# Recognition of a YokE-like PH domain by a helical minibinder

The target is a YokE-like PH domain-containing protein from Enterococcaceae.

Target sequence: MFKIAKENKWFNQTYINEIKTKLGHSADSLNLTVSNNPNTWGRQLLFGAFSSLSLRMYNLSLENKGLLFIQRSMKNNQLLLDNSHFINHHEIAEITFKKGLIQNKLIIINNEGKKRVYLCNKKIIGVPWHKESYEKVQACYGN

Starting design: NDELDEEISKIVYEALSELYELIVSYLKKRLKEAGDGSEEALDDVEGVADNVTYAAAGEADKALQALKNQ

All structures and binding effects described here are computed, not measured.

The 70-residue binder touches the target with two helices. On helix 1, Asp5, Ile8, Val12 and Tyr13 lie against the target's Leu101–Ile102 loop, and Tyr20 meets target Ile125. Helix 2 presents acidic side chains to target Lys9 and Lys75, sets Tyr54 against the target's strands, and returns to the loop with Asp61 and Leu64.

## 1. D5W, Y13D, Q65G

Through D5W, Y13D and Q65G the binder is modified, and its predicted affinity falls. No reliable pose emerges. Binder Tyr13 had packed against target Ile102 and Lys123, which a short aspartate probably cannot cover, though the other swaps may share the blame.

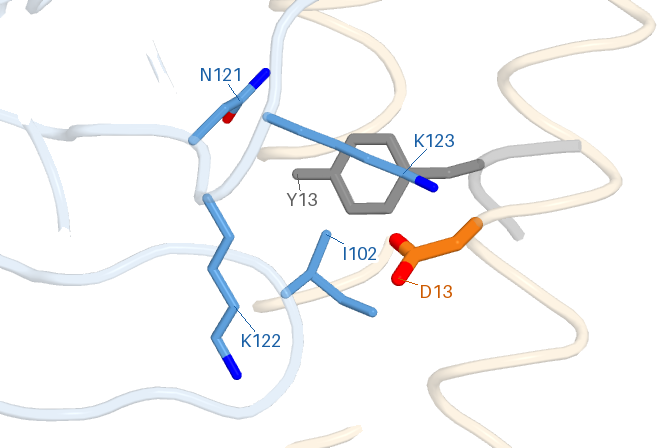
Y13D near target Ile102, Lys122 and Lys123, with the old side chain gray, the new one orange and target residues blue. Dashes in these pictures mark polar contacts in a single prediction; the text follows the consensus of the predictions, so the two can differ.

## 2. D44A, Y54D

Compared with the starting design, the binder carrying D44A and Y54D shows a predicted loss of affinity. Its placement is uncertain. Alanine cannot keep binder Asp44's salt bridge to target Lys75, and aspartate lacks the ring that Tyr54 laid against target Met57 and Ile124.

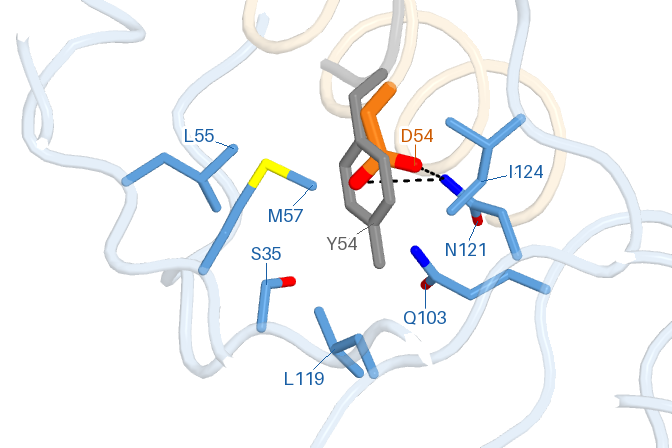
Y54D among target Ser35, Met57, Asn121 and Ile124.

## 3. E14R

Scoring E14R suggests essentially unchanged binding. Binder Glu14 only grazes target Phe2, and arginine finds no lasting partner, so this position seems too peripheral for its charge to matter. The starting design stays.

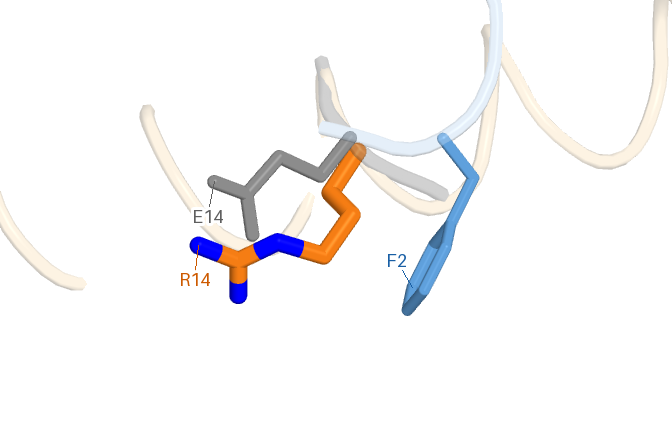
E14R near target Phe2.

## 4. Y20F, N51F

With Y20F and N51F, modelled affinity drops. The binder has no dependable pose. Its Asn51 had hydrogen-bonded to target Asn77 and the Met74 backbone, which phenylalanine cannot do. Position 20 keeps its ring but loses a hydroxyl, and either change could be responsible.

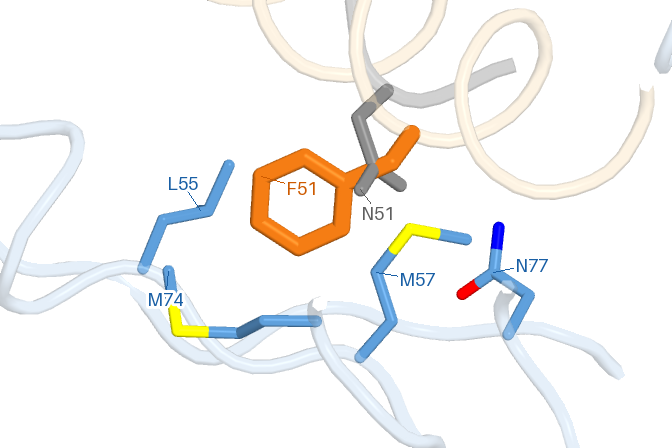
N51F near target Met74 and Asn77.

## 5. S9E, S17E

Against the starting design, the mutant carrying S9E and S17E shows a predicted gain in affinity. Binder Glu9 forms a salt bridge with target Lys122, while Glu17 keeps the serine's hydrogen bond to the target Lys3 backbone and adds packing against Lys3 and Ile125. Long acidic side chains appear to suit this lysine-rich edge. Both swaps are carried forward.

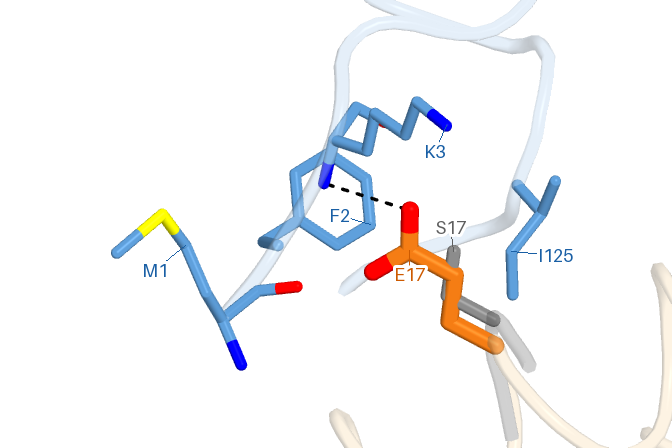
S17E near target Phe2, Lys3 and Ile125.

## 6. Y13F, D44V, G47A

Scoring Y13F, D44V and G47A suggests binding much like that of the best design so far. Binder Phe13 gives up hydrogen bonds to the target backbone but still covers Ile102 and Lys123, hinting that the ring matters more than the hydroxyl. Binder Val44 and Ala47 settle against target Lys75 and Asn76, without net benefit. The set is not kept.

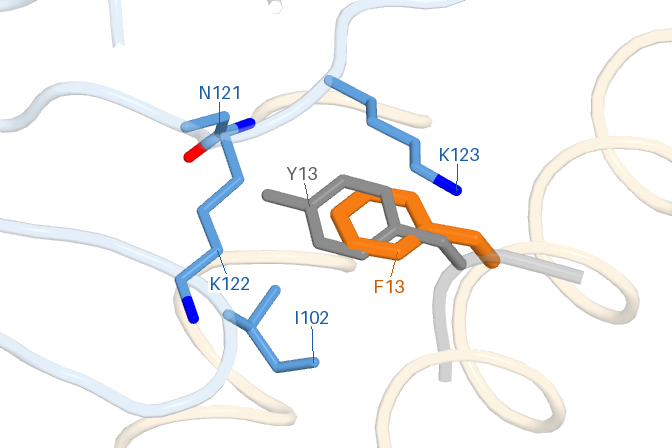
Y13F near target Ile102, Lys122 and Lys123.

## 7. E46Y, G47A

When E46Y and G47A are introduced, predicted affinity holds steady. Binder Tyr46 rests on target Asn8 and Ala47 on target Asn76, but the salt bridge from binder Glu39 to target Lys9 disappears. Gains and losses may cancel, and the pair is set aside.

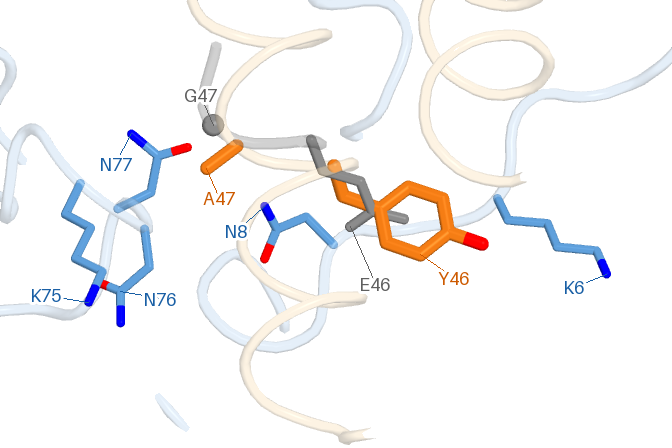
G47A and E46Y near target Asn8, Asn76 and Asn77.

## 8. Y13F, E21D, E46Y, D50V

Relative to the best design so far, the binder with Y13F, E21D, E46Y and D50V shows higher computed affinity. Binder Val50 trades a hydrogen bond to target Asn8 for nonpolar contact with target Phe11. Binder Phe13 and Tyr46 pack much as before, and Asp21 has no persistent partner. Since Y13F and E46Y appeared in neutral mutants, D50V is a plausible contributor, though it is not isolated. All four are retained.

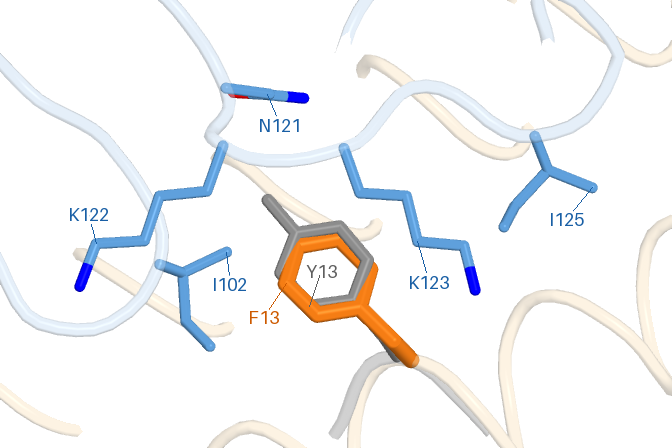
Y13F near target Ile102, Lys123 and Ile125.

## 9. D61N

Scoring D61N suggests better binding. Like the aspartate, binder Asn61 packs against target Ile102 and Gln103 and hydrogen-bonds to their backbone, so the contacts do not explain the gain. A neutral amide may be easier to bury, and it can donate hydrogen bonds as well as accept them. The swap is kept.

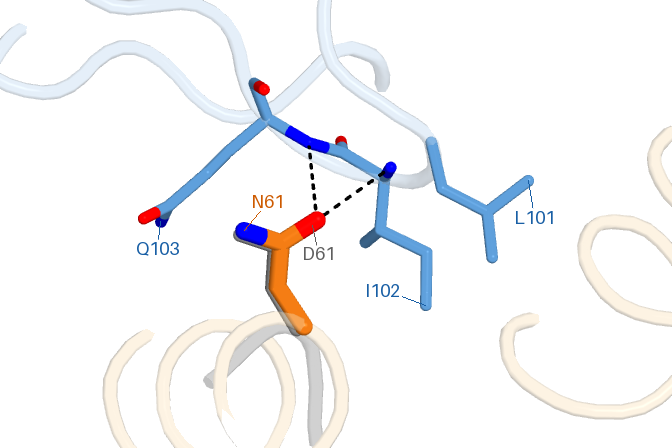
D61N beside target Leu101, Ile102 and Gln103.

## 10. V12D, E17D, Y20F, A60V

With V12D, E17D, Y20F and A60V, predicted affinity falls sharply. No trustworthy pose remains. Binder Asp12 puts a charge where valine met hydrophobic target Ile102, and Asp17 shortens the side chain that reached target Lys123. Either could hurt, as could the other two swaps.

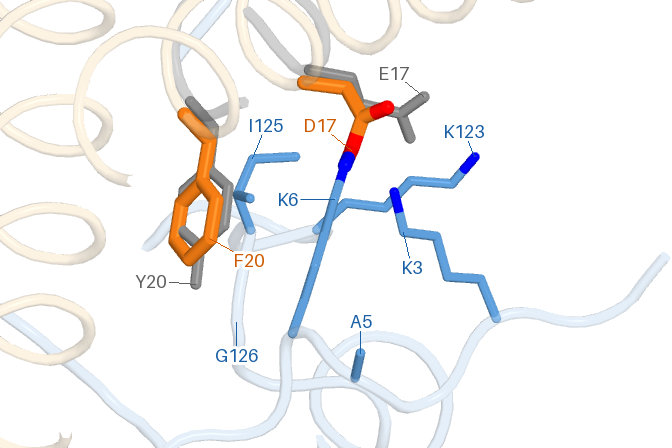
Y20F and E17D near target Lys123, Ile125 and Gly126.

## 11. Y20L, Y54L, L64M

Compared with the best design so far, the mutant carrying Y20L, Y54L and L64M shows a large predicted loss of affinity. Its binding position is unresolved. Binder Tyr54 had combined broad packing with hydrogen bonds to target Ser35 and the Leu119 backbone, so hydrophobicity alone may not suffice there. The binder's contacts with target Ile125 and Leu101, through positions 20 and 64, are also at stake.

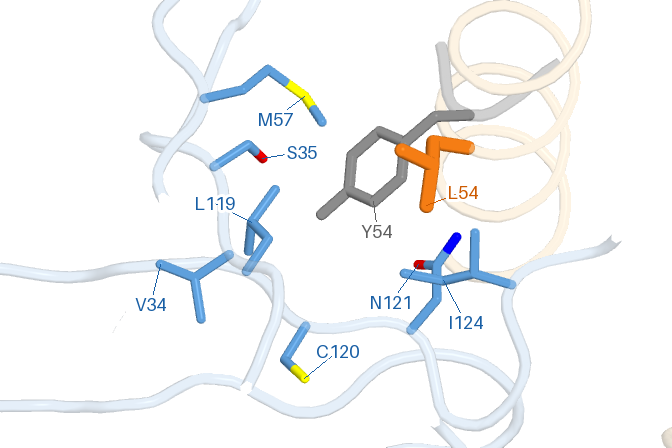
Y54L among target Ser35, Met57, Leu119 and Ile124.

## 12. V48Y, E59L

Scoring V48Y and E59L suggests little change in binding. Binder Tyr48 merely brushes target Lys75 and Asn76, and Leu59 loses the glutamate's contact with target Gly42. Both positions seem marginal, and neither swap is kept.

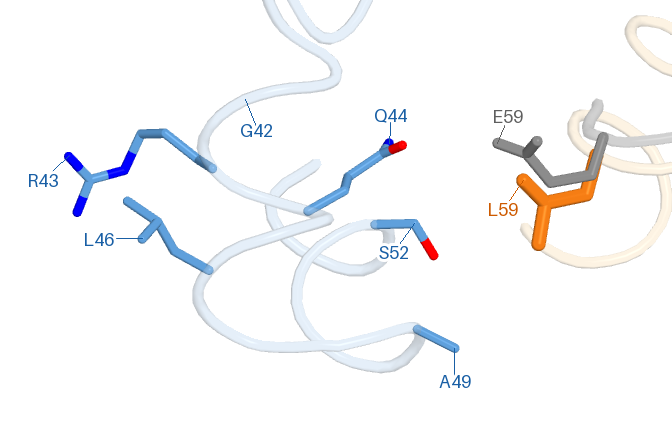
E59L near target Gly42, Arg43 and Gln44.

## 13. G47A, A55I

Through G47A and A55I, the binder's modelled affinity rises. Binder Ile55 packs against target Leu55, which alanine scarcely reached, and Ala47 meets target Asn76. G47A brought no gain in earlier combinations, which points toward the larger hydrophobic side chain at 55, although the background differs. Both go forward.

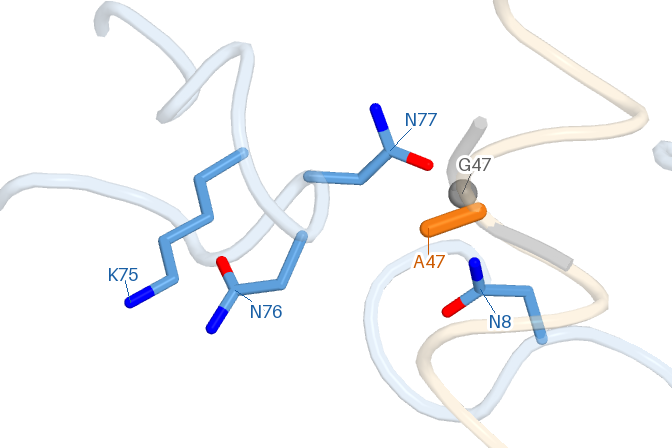
G47A beside target Lys75, Asn76 and Asn77.

## 14. E17R, D21T, D43E, N61M

Against the best design so far, the binder with E17R, D21T, D43E and N61M shows a steep predicted loss of affinity. It cannot be placed with confidence. Binder Arg17 brings positive charge where glutamate paired with target Lys123, and Met61 lacks the amide that bonded to the target's Ile102–Gln103 backbone. Both are plausible causes, but neither is tested alone.

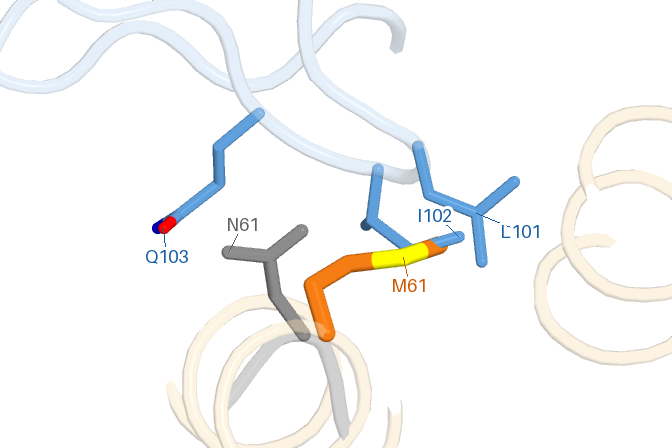
N61M near target Leu101, Ile102 and Gln103, with the mutant laid onto the earlier design's pose.

## 15. F13E, Y54Q

Scoring F13E and Y54Q suggests far poorer binding. Binder Glu13 hardly reaches target Lys123 and abandons Ile102, despite a charge that complements the nearby lysines. Binder Gln54 hydrogen-bonds to target Asn121 and still touches Ile124, but loses Ser35, Trp41 and Met57. Polar side chains appear unable to replace the packing of these rings.

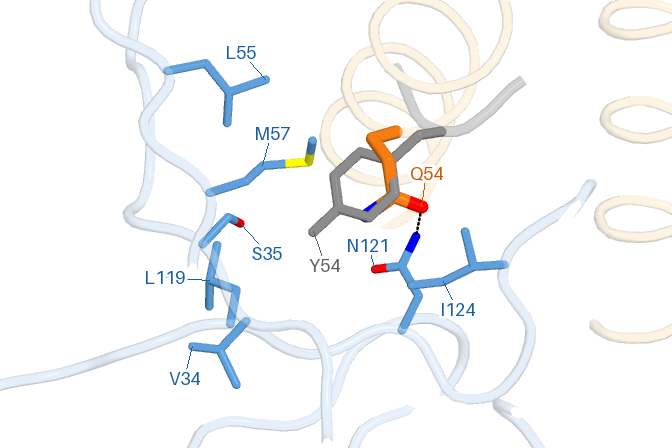
Y54Q among target Ser35, Met57, Asn121 and Ile124.

## 16. D44V, V48T, A57G

With D44V, V48T and A57G, predicted affinity rises. Binder Val44 packs against target Lys75, while Thr48 and Gly57 contribute little direct contact. Elsewhere, binder Glu39 regains its salt bridge to target Lys9, and Asp43 hydrogen-bonds to target Trp10. A subtle repositioning may be involved, but no single swap can be credited. All three are kept.

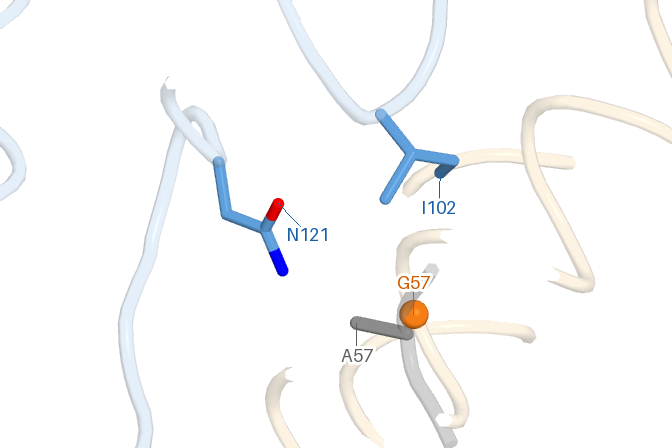
A57G near target Ile102 and Asn121.

## What the target asks of a binder

Mutant 16 is the best design overall, with a confidently modelled interface and far better predicted binding than the start.

Final design: NDELDEEIEKIVFEALEELYDLIVSYLKKRLKEAGDGSEEALDVVYATAVNVTYIAGGEANKALQALKNQ

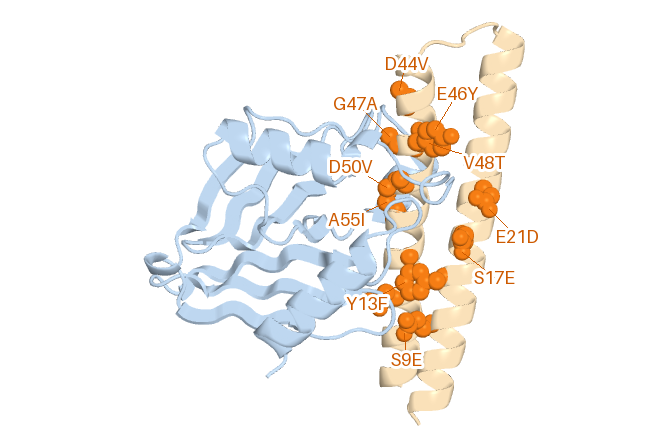
The final complex, with the target pale blue, the binder pale orange and side chains that differ from the start as orange spheres.

The predictions favor two aromatic anchors on the binder: phenylalanine or tyrosine at 13, against target Ile102 and Lys123, and tyrosine at 54, against target Ser35, Met57 and Ile124. Binder Tyr20, over target Ile125, also seems worth preserving. Every mutant that removes one of these rings or the hydroxyl at 20 fares worse, though always with other swaps present.

Around them, the favored design has nonpolar side chains at binder positions 8, 12 and 64 for the target's Leu101–Ile102 loop, at 50 for target Phe11 and at 55 for target Leu55. Asparagines at 51 and 61 bond to the target backbone, and Asn61 is the one gain traced to a single swap. Acidic residues at 9, 17, 21, 39 and 43 pair with target Lys122, Lys6 and Lys9.

The predictions argue against acids on the hydrophobic contacts at binder positions 12, 13 and 54 and, more tentatively, against positive charge at 17 or large nonpolar replacements for the two asparagines. The swaps tried at peripheral positions 14 and 59 offer no expected benefit.